Scientist: Which surface of the bacterial quinol monooxygenase YgiN does this antibody Fv cover?

Target: MVKLAILAKLEAKPGKENELAELLINALPLVQQELGTVSWYALKLGPTTFGIFDTFESEESRQTHLSGKLVAALMSAADDLFEPEPSIELAEIIAFK

Starting design: VH: EVQLVESGGGLVQPGGSLRLSCAASGYTFRWHPMHWVRQAPGKGLEWVGMILPVTGYTRFNPNFKDRFTISADTSKNTAYLQMNSLRAEDTAVYYCATGDHGRIAFAYWGQGTLVTVSS VL: DIQMTQSPSSLSASVGDRVTITCKSSQSLYDEDYKGDKLAWYQQKPGKAPKLLIYWASSLESGVPSRFSGSGSGTDFTLTISSLQPEDFATYYCQQQGPLDATFGQGTKVEIK

Folding the sequences together gives this model.
Amino acid sequence: MVKLAILAKLEAKPGKENELAELLINALPLVQQELGTVSWYALKLGPTTFGIFDTFESEESRQTHLSGKLVAALMSAADDLFEPEPSIELAEIIAFK
Amino acid sequence: EVQLVESGGGLVQPGGSLRLSCAASGYTFRWHPMHWVRQAPGKGLEWVGMILPVTGYTRFNPNFKDRFTISADTSKNTAYLQMNSLRAEDTAVYYCATGDHGRIAFAYWGQGTLVTVSS
Amino acid sequence: DIQMTQSPSSLSASVGDRVTITCKSSQSLYDEDYKGDKLAWYQQKPGKAPKLLIYWASSLESGVPSRFSGSGSGTDFTLTISSLQPEDFATYYCQQQGPLDATFGQGTKVEIK
């Protein structure tokens, strides 16, 4: 039963929007190996704004995700693809389907 | 260049408290777990605990959970180890250490700060 | 929860000798996501912070001499110094490496005869 989520926002650098989208699409195999990450969604929120929404059953799983290979891939690309570091919001899930 | 600098060590009486600092530079502090490791004189390395600064999430070696806390100030790129109810066996050099997401292992260490718990 | 047991606790060897140090974990350290064993080796000289030698069981850290190598998988790991040099006098530690925890072996002191 999922209890916790992360809501992240990524703002693409000018001209890097498609490359950031492709990075997120191609990240799926990395996150599929994370047993503690129950759901993971890469989102396009606007022309230059992307999001990630993911869900977890425990705080340990959420923290492990933040130290995992997907985050490493995003941080290695940060200077090239998005202007600020991602914003991260930790959330409690109060309802789900 | 990654640098970690511990400070705050010194002489303290049994039952006392001390806060150690680990100032970090040269990398993205908030996204990397920061670990505290100690070494008593003539003894091996002992993991104390960690913090992930972006979230404030901590874990501890069970031997320290009730007496020690770990915190971070991401605006200062600094982690802290708060030690309470100190005992003679807490006498040690205290290191902070971190790695990158690929290696995970502790590629970067501070030089250590000595804590002496003695009457 | 993971326990790390090193052997021997100490050893003496001559310059040029091949030295091996073993490390055993109470649980497998293999990680399917990283496709590697979560095991590191450190060298520590008196009065100094530890220095990373080997990560992911067998990957040599940059700047570490090639006479150092790591091997093993699962629960059994070995650090080898192929030709001991005078500067290799030190204590060596294995470590279960993780982003959220760590466990060190008790150490192996290598003394030069």
């Amino acid at each position: 039963m999922v209890k916790l989520a992360i809501l992240a926002k990524l703002e693409a650098k000018p001209g890097k929007e498609n490359e950031l989208a492709e990075l997120l699409i191609n990240a799926l195999p990395l996150v599929q190996q994370e047993l503690g990450t129950v759901s993971w969604y890469a989102l396009k929120l606007g022309p230059t704004t992307f999001g990630i929404f993911d869900t977890f059953e425990s705080e340990e799983s959420r923290q492990t995700h933040l130290s995992g290979k997907l985050v490493a891939a995003l941080m290695s690309a940060a200077d090239d693809l998005f202007e600020p570091e991602p914003s991260i919001e930790l959330a409690e899930i109060i309802a789900f389907k | 260049e990654v640098q970690l600098v511990e400070s705050g060590g010194g002489l303290v009486q049994p039952g006392g408290s001390l806060r150690l600092s680990c100032a970090a530079s040269g990398y993205t502090f908030r996204w990397h777990p920061m670990h505290w490791v100690r070494q008593a004189p003539g003894k091996g390395l002992e993991w104390v605990g960690m913090i992930l600064p972006v979230t404030g999430y901590t874990r501890f070696n069970p031997n320290f959970k009730d007496r020690f806390t770990i915190s971070a100030d991401t605006s200062k790129n600094t982690a802290y180890l708060q030690m309470n109810s100190l005992r003679a066996e807490d006498t040690a050099v205290y290191y902070c250490a971190t790695g990158d997401h690929g290696r995970i292992a502790f590629a970067y260490w501070g030089q250590g700060t000595l804590v002496t718990v003695s009457s | 929860d993971i326990q790390m047991t090193q052997s021997p606790s100490s050893l003496s060897a001559s310059v040029g000798d091949r030295v091996t140090i073993t490390c055993k974990s109470s649980q497998s350290l293999y990680d399917e996501d990283y496709k590697g064993d979560k095991l590191a080796w450190y060298q520590q000289k008196p009065g100094k912070a530890p220095k990373l030698l080997i990560y992911w069981a067998s990957s040599l850290e940059s700047g570490v001499p090639s006479r150092f190598s790591g091997s093993g998988s699962g629960t059994d790991f070995t650090l080898t110094i192929s030709s001991l040099q005078p500067e290799d006098f030190a204590t060596y530690y294995c470590q279960q490496q993780g982003p959220l925890d760590a466990t060190f072996g008790q150490g192996t002191k290598v003394e030069i005869k």

Colleague: A largely helical face and the edge of a strand. These structures and binding effects are computed, not measured, and may be mistaken. Numbering is sequential along each chain; H: and L: mark the antibody's heavy and light chains, and target residues have no prefix.

Scientist: Would you expect H:H101M + H:G102P to loosen the hold on the target?

Colleague: Yes, the predicted hold loosens. In CDR-H3, H:H101 rests against A72, while H:G102 has no stable contact. The mutant finds no reliable binding position. Proline may restrict the loop, but the two effects can't be separated here.

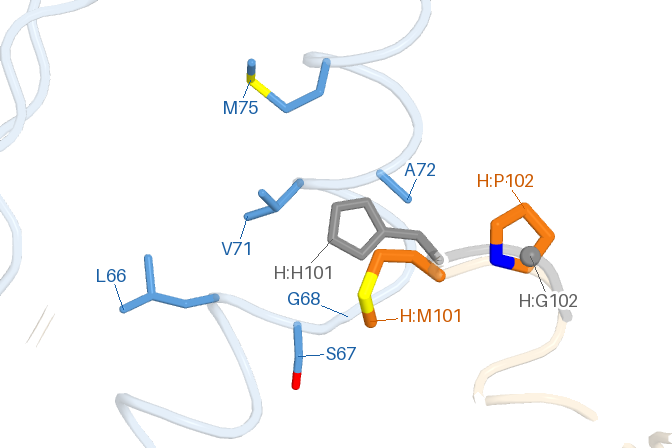
H:H101M + H:G102P near S67, V71 and A72, with old side chains gray, new ones orange and target residues blue. Dashes in these pictures mark polar contacts in a single prediction; a bond that most other predictions lack is treated as absent in the text.

Scientist: Is H:T28R + H:M34I + L:G36K predicted to improve on the starting design?

Colleague: Yes, and it becomes the current lead. None of the original residues engages the target steadily, nor do H:I34 and L:K36. But H:R28, in CDR-H1, forms salt bridges with D79 and E85, lies against M75 and hydrogen-bonds to its backbone. That plausibly outweighs losing the H:T55 hydrogen bond to Q63 and the H:R59 salt bridge to E60, though arginine isn't tested alone.

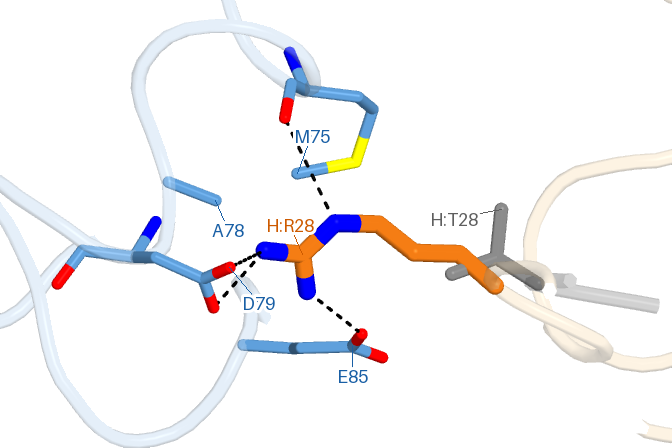
H:T28R beside M75, D79 and E85.

Scientist: Does H:W31N + H:H101M help or hurt?

Colleague: It hurts badly in the prediction. H:W31, in CDR-H1, covers V71, M75, P86 and I88 and hydrogen-bonds to E85; H:H101 touches S67 and A72. The mutant has no dependable placement. I suspect asparagine is too small and polar for that hydrophobic patch.

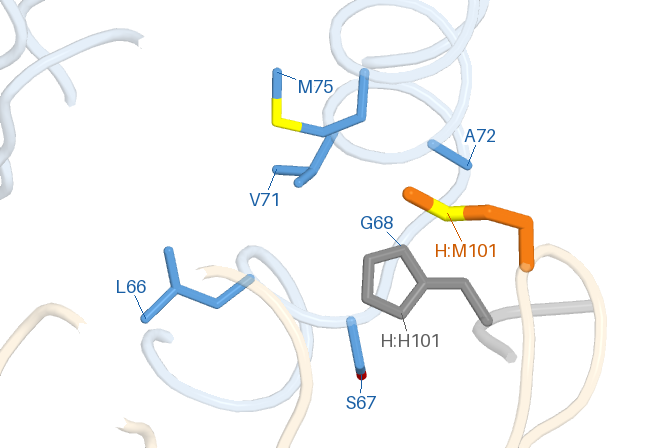
H:H101M near V71 and A72, overlaid on the earlier design's pose.

Scientist: Does H:H101M alone leave the target bound more firmly?

Colleague: Yes, more firmly as modelled, so it is carried forward. Methionine keeps the A72 contact and gives up S67; a flexible, nonpolar chain may suit alanine better. The H:T55 and H:R59 bonds return, although H:R28 loses its backbone hydrogen bond. This points to the accompanying substitutions as the trouble in the earlier pairs.

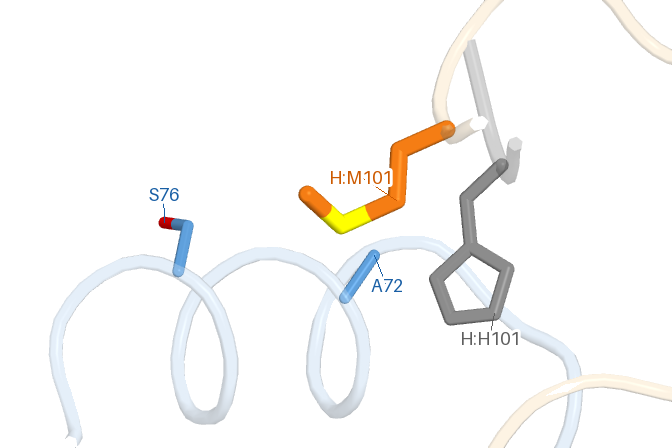
H:H101M beside A72 and S76, with the old binder overlaid on the new pose.

Scientist: Does H:W31F + H:L52M + L:P99G leave affinity intact?

Colleague: No, predicted affinity drops sharply. Besides the tryptophan, this replaces H:L52, which meets L66 from CDR-H2, and L:P99, which meets T64 from CDR-L3. No convincing complex emerges, and any of the three could be responsible.

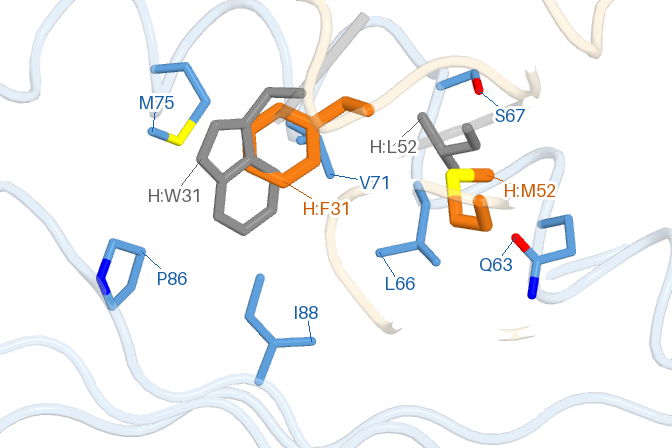
H:W31F and H:L52M near L66, M75 and I88.

Scientist: Would H:W31F by itself loosen the hold?

Colleague: Yes, the computed hold is far weaker, with no settled position. Phenylalanine is aromatic too, but it offers less surface to the patch around M75 and lacks the ring NH that can bond to E85. Either loss could matter.

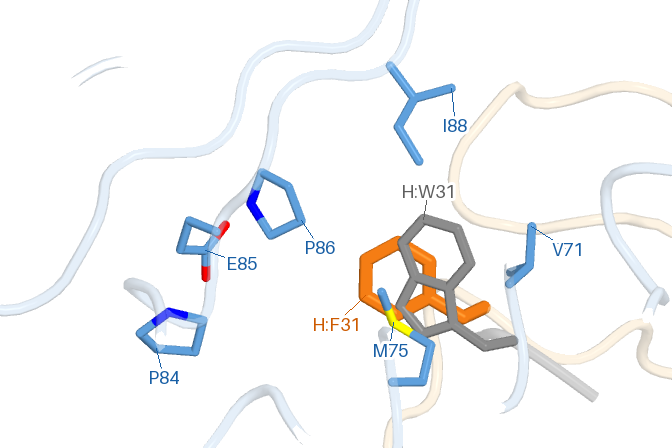
H:W31F among V71, M75, E85 and I88.

Scientist: Is H:R30K + H:I104Q predicted to beat the current lead?

Colleague: Yes, and both substitutions stay. In CDR-H1, lysine keeps arginine's salt bridge to E85, while neither CDR-H3 residue at H:104 holds a lasting contact. H:M101 gains G68 and H:V54 loses I88. These small shifts don't explain the gain.

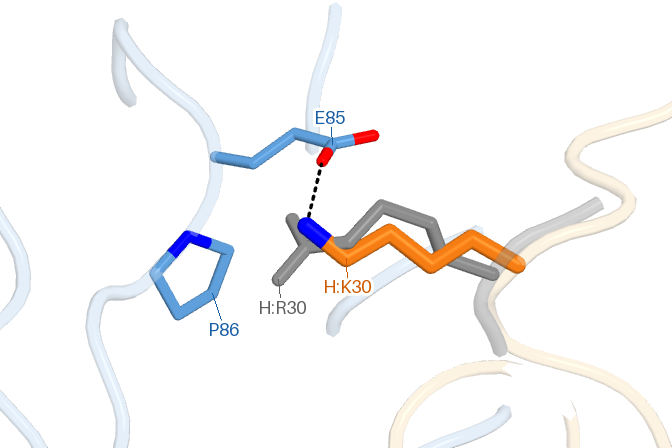
H:R30K beside E85 and P86.

Scientist: Does H:R28W + L:Y34D help or hurt?

Colleague: The prediction says it hurts greatly. H:R28 pairs with D79 and E85, and L:Y34, in CDR-L1, lies along K69; the mutant's placement is uncertain. Tryptophan can't form those salt bridges, and aspartate, though opposite in charge to K69, lacks tyrosine's broad ring. The blame can't be divided.

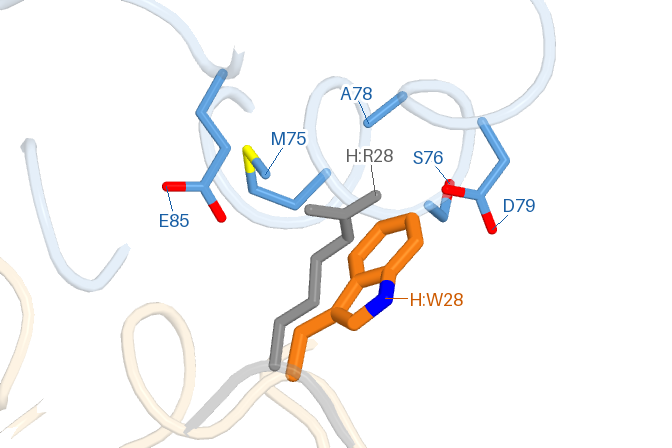
H:R28W near D79 and E85, overlaid on the earlier design's pose.

Scientist: Is the target held more firmly with H:Y57N + L:D33R?

Colleague: No, far less firmly in the model, which yields no trustworthy complex. H:Y57, in CDR-H2, leans on E59 and Q63, and L:D33, in CDR-L1, touches Q33 and forms a salt bridge with K69. Losing the ring could be costly, as could putting a positive charge beside that lysine.

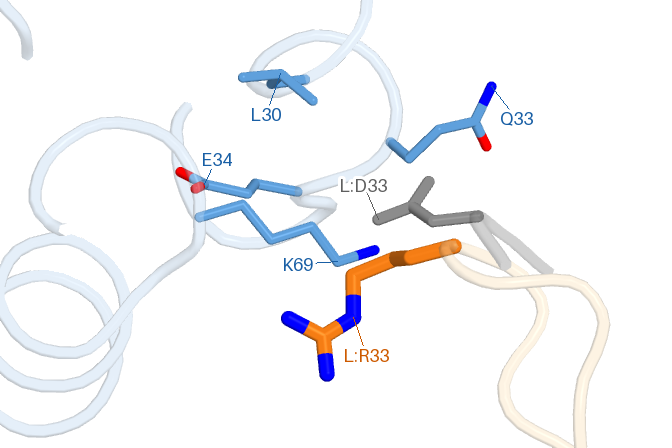
L:D33R near Q33 and K69, overlaid on the earlier design's pose.

Scientist: Does affinity survive H:W31N alone?

Colleague: No, predicted affinity falls steeply. Tryptophan's contacts with M75, E85, P86 and I88 give way to no reliable fit. Asparagine can donate a hydrogen bond and phenylalanine has a ring, yet neither suffices, so the site seems to need the full indole.

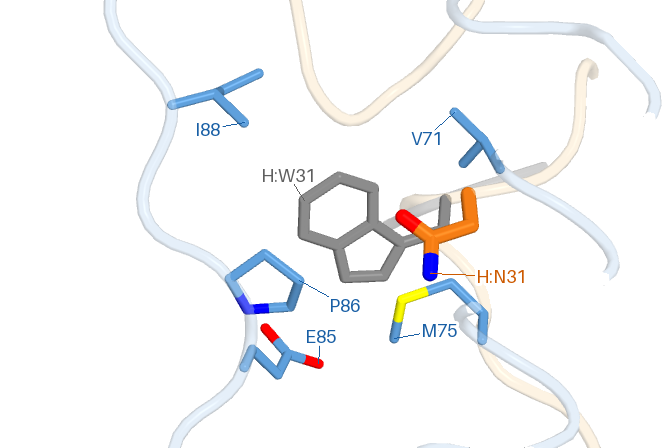
H:W31N near M75, E85 and I88, overlaid on the earlier design's pose.

Scientist: Would you expect H:L52M + L:P99M to weaken the grip?

Colleague: Yes, the modelled grip is much weaker. The original residues sit against L66 and T64, whereas H:M52 only grazes Q63 and S67, and L:M99 only brushes S67. The salt bridge from L:D31 to K69 also goes. Compact leucine and rigid proline may fit better than flexible chains, though neither position is tested alone.

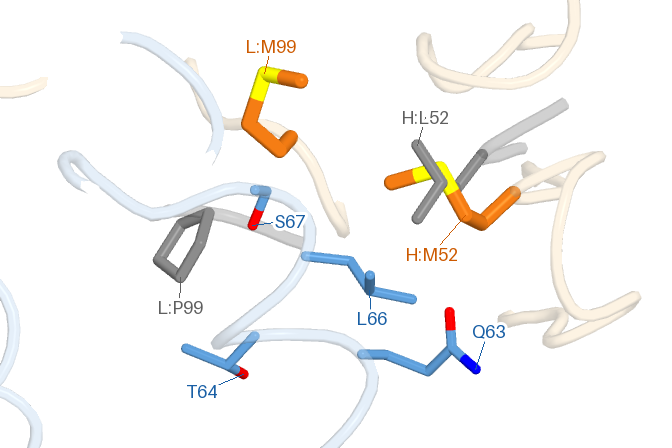
H:L52M + L:P99M near Q63, T64, L66 and S67.

Scientist: Is H:Y57R a predicted improvement?

Colleague: No, a large step backward. Tyrosine lies against E59 and Q63, and with arginine there is no credible binding position, despite the nearby glutamates. Together with the asparagine mutant, this suggests that the flat ring matters more than a complementary charge.

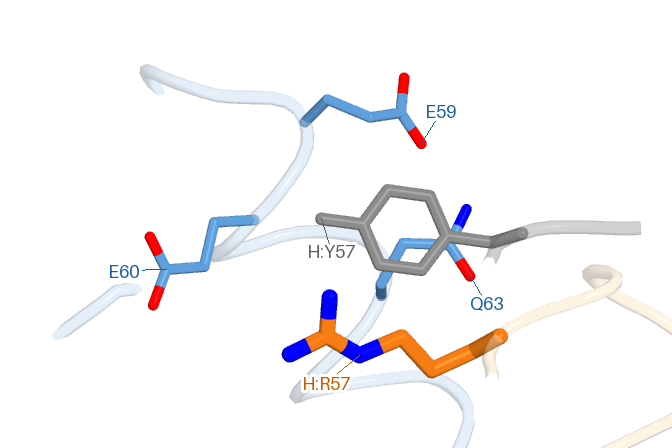
H:Y57R near E59, E60 and Q63.

Scientist: Does H:K30R + H:M101H + H:Q104F help or hurt?

Colleague: It is predicted to hurt. H:R30 retains the E85 salt bridge, H:H101 touches S67 where methionine touched G68, and H:F104 newly reaches S67. The antibody shifts, gaining a backbone hydrogen bond from H:G102 to S67 but losing the H:L52 contact with L66 and the H:T55 bond to Q63. The new contacts apparently don't compensate.

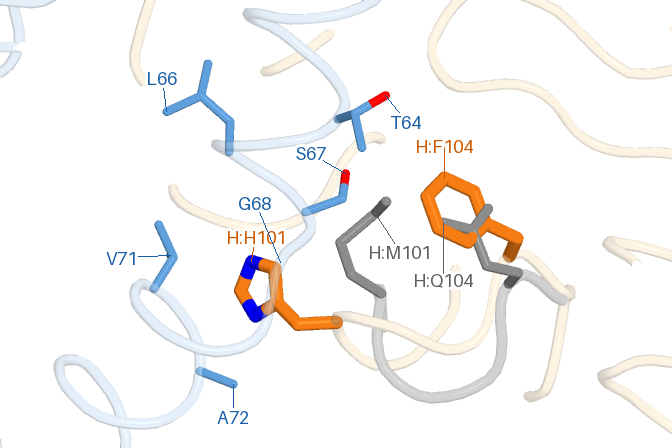
H:M101H and H:Q104F near S67 and G68, with the old binder overlaid on the new pose.

Scientist: Does H:K30R + H:A105G bind the target more firmly?

Colleague: No, less firmly by prediction. The E85 salt bridge persists, and neither CDR-H3 residue at H:105 makes steady contact. H:W31 and H:M101 gain V71, but H:T55 leaves Q63. Glycine may loosen the loop, or lysine may be preferable at H:30, since both mutants restoring arginine fare worse.

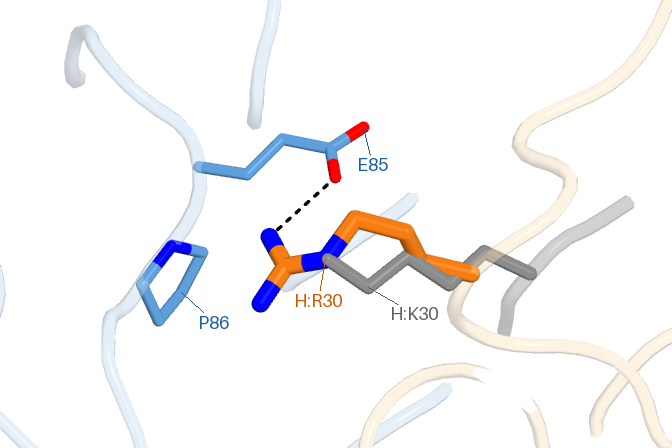
H:K30R beside E85 and P86.

Scientist: Does H:G99F + H:R103E leave affinity intact?

Colleague: Predicted affinity actually rises greatly, making this the current lead. Neither original CDR-H3 residue engages the target steadily. H:F99 now presses against S67, H:Q104 hydrogen-bonds to that serine's backbone, and H:M101 trades G68 for V71. The ring may fill a gap and organize the loop. H:E103 has no stable contact, but the charge reversal could contribute, so credit stays with the pair.

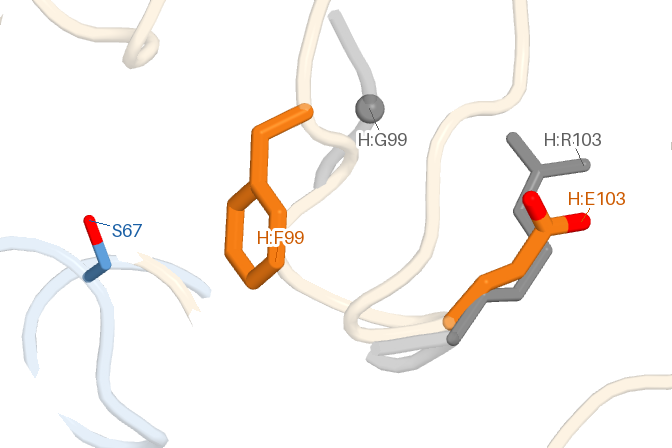
H:G99F + H:R103E near S67, with the old binder overlaid on the new pose.

Scientist: Which design is best overall?

Colleague: That last mutant, predicted to bind far better than the start, with a confidently modelled interface. It carries H:T28R + H:R30K + H:M34I + H:G99F + H:H101M + H:R103E + H:I104Q + L:G36K.

Final design: VH: EVQLVESGGGLVQPGGSLRLSCAASGYRFKWHPIHWVRQAPGKGLEWVGMILPVTGYTRFNPNFKDRFTISADTSKNTAYLQMNSLRAEDTAVYYCATFDMGEQAFAYWGQGTLVTVSS VL: DIQMTQSPSSLSASVGDRVTITCKSSQSLYDEDYKKDKLAWYQQKPGKAPKLLIYWASSLESGVPSRFSGSGSGTDFTLTISSLQPEDFATYYCQQQGPLDATFGQGTKVEIK

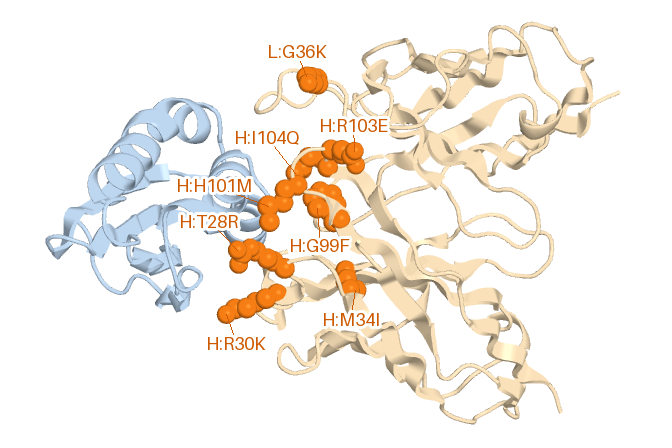
The final complex, with the target pale blue, the binder pale orange and side chains that differ from the start as orange spheres.

Scientist: What does this target want from a binder?

Colleague: The predictions favor tryptophan at H:31 over M75, P86 and I88, tyrosine at H:57 against E59 and Q63, and methionine at H:101 by V71 and A72. Single substitutions support those choices.

Combined substitutions suggest arginine at H:28 for D79 and E85, phenylalanine at H:99 and glutamine at H:104 around S67, and keeping H:L52, L:P99, L:D33 and L:Y34. The bond from H:T55 to Q63 may help, though one mutant improves without it.

The predictions argue against shrinking H:W31, trading H:Y57 for a charge and, less certainly, placing proline at H:102 or a positive side chain at L:33, beside K69.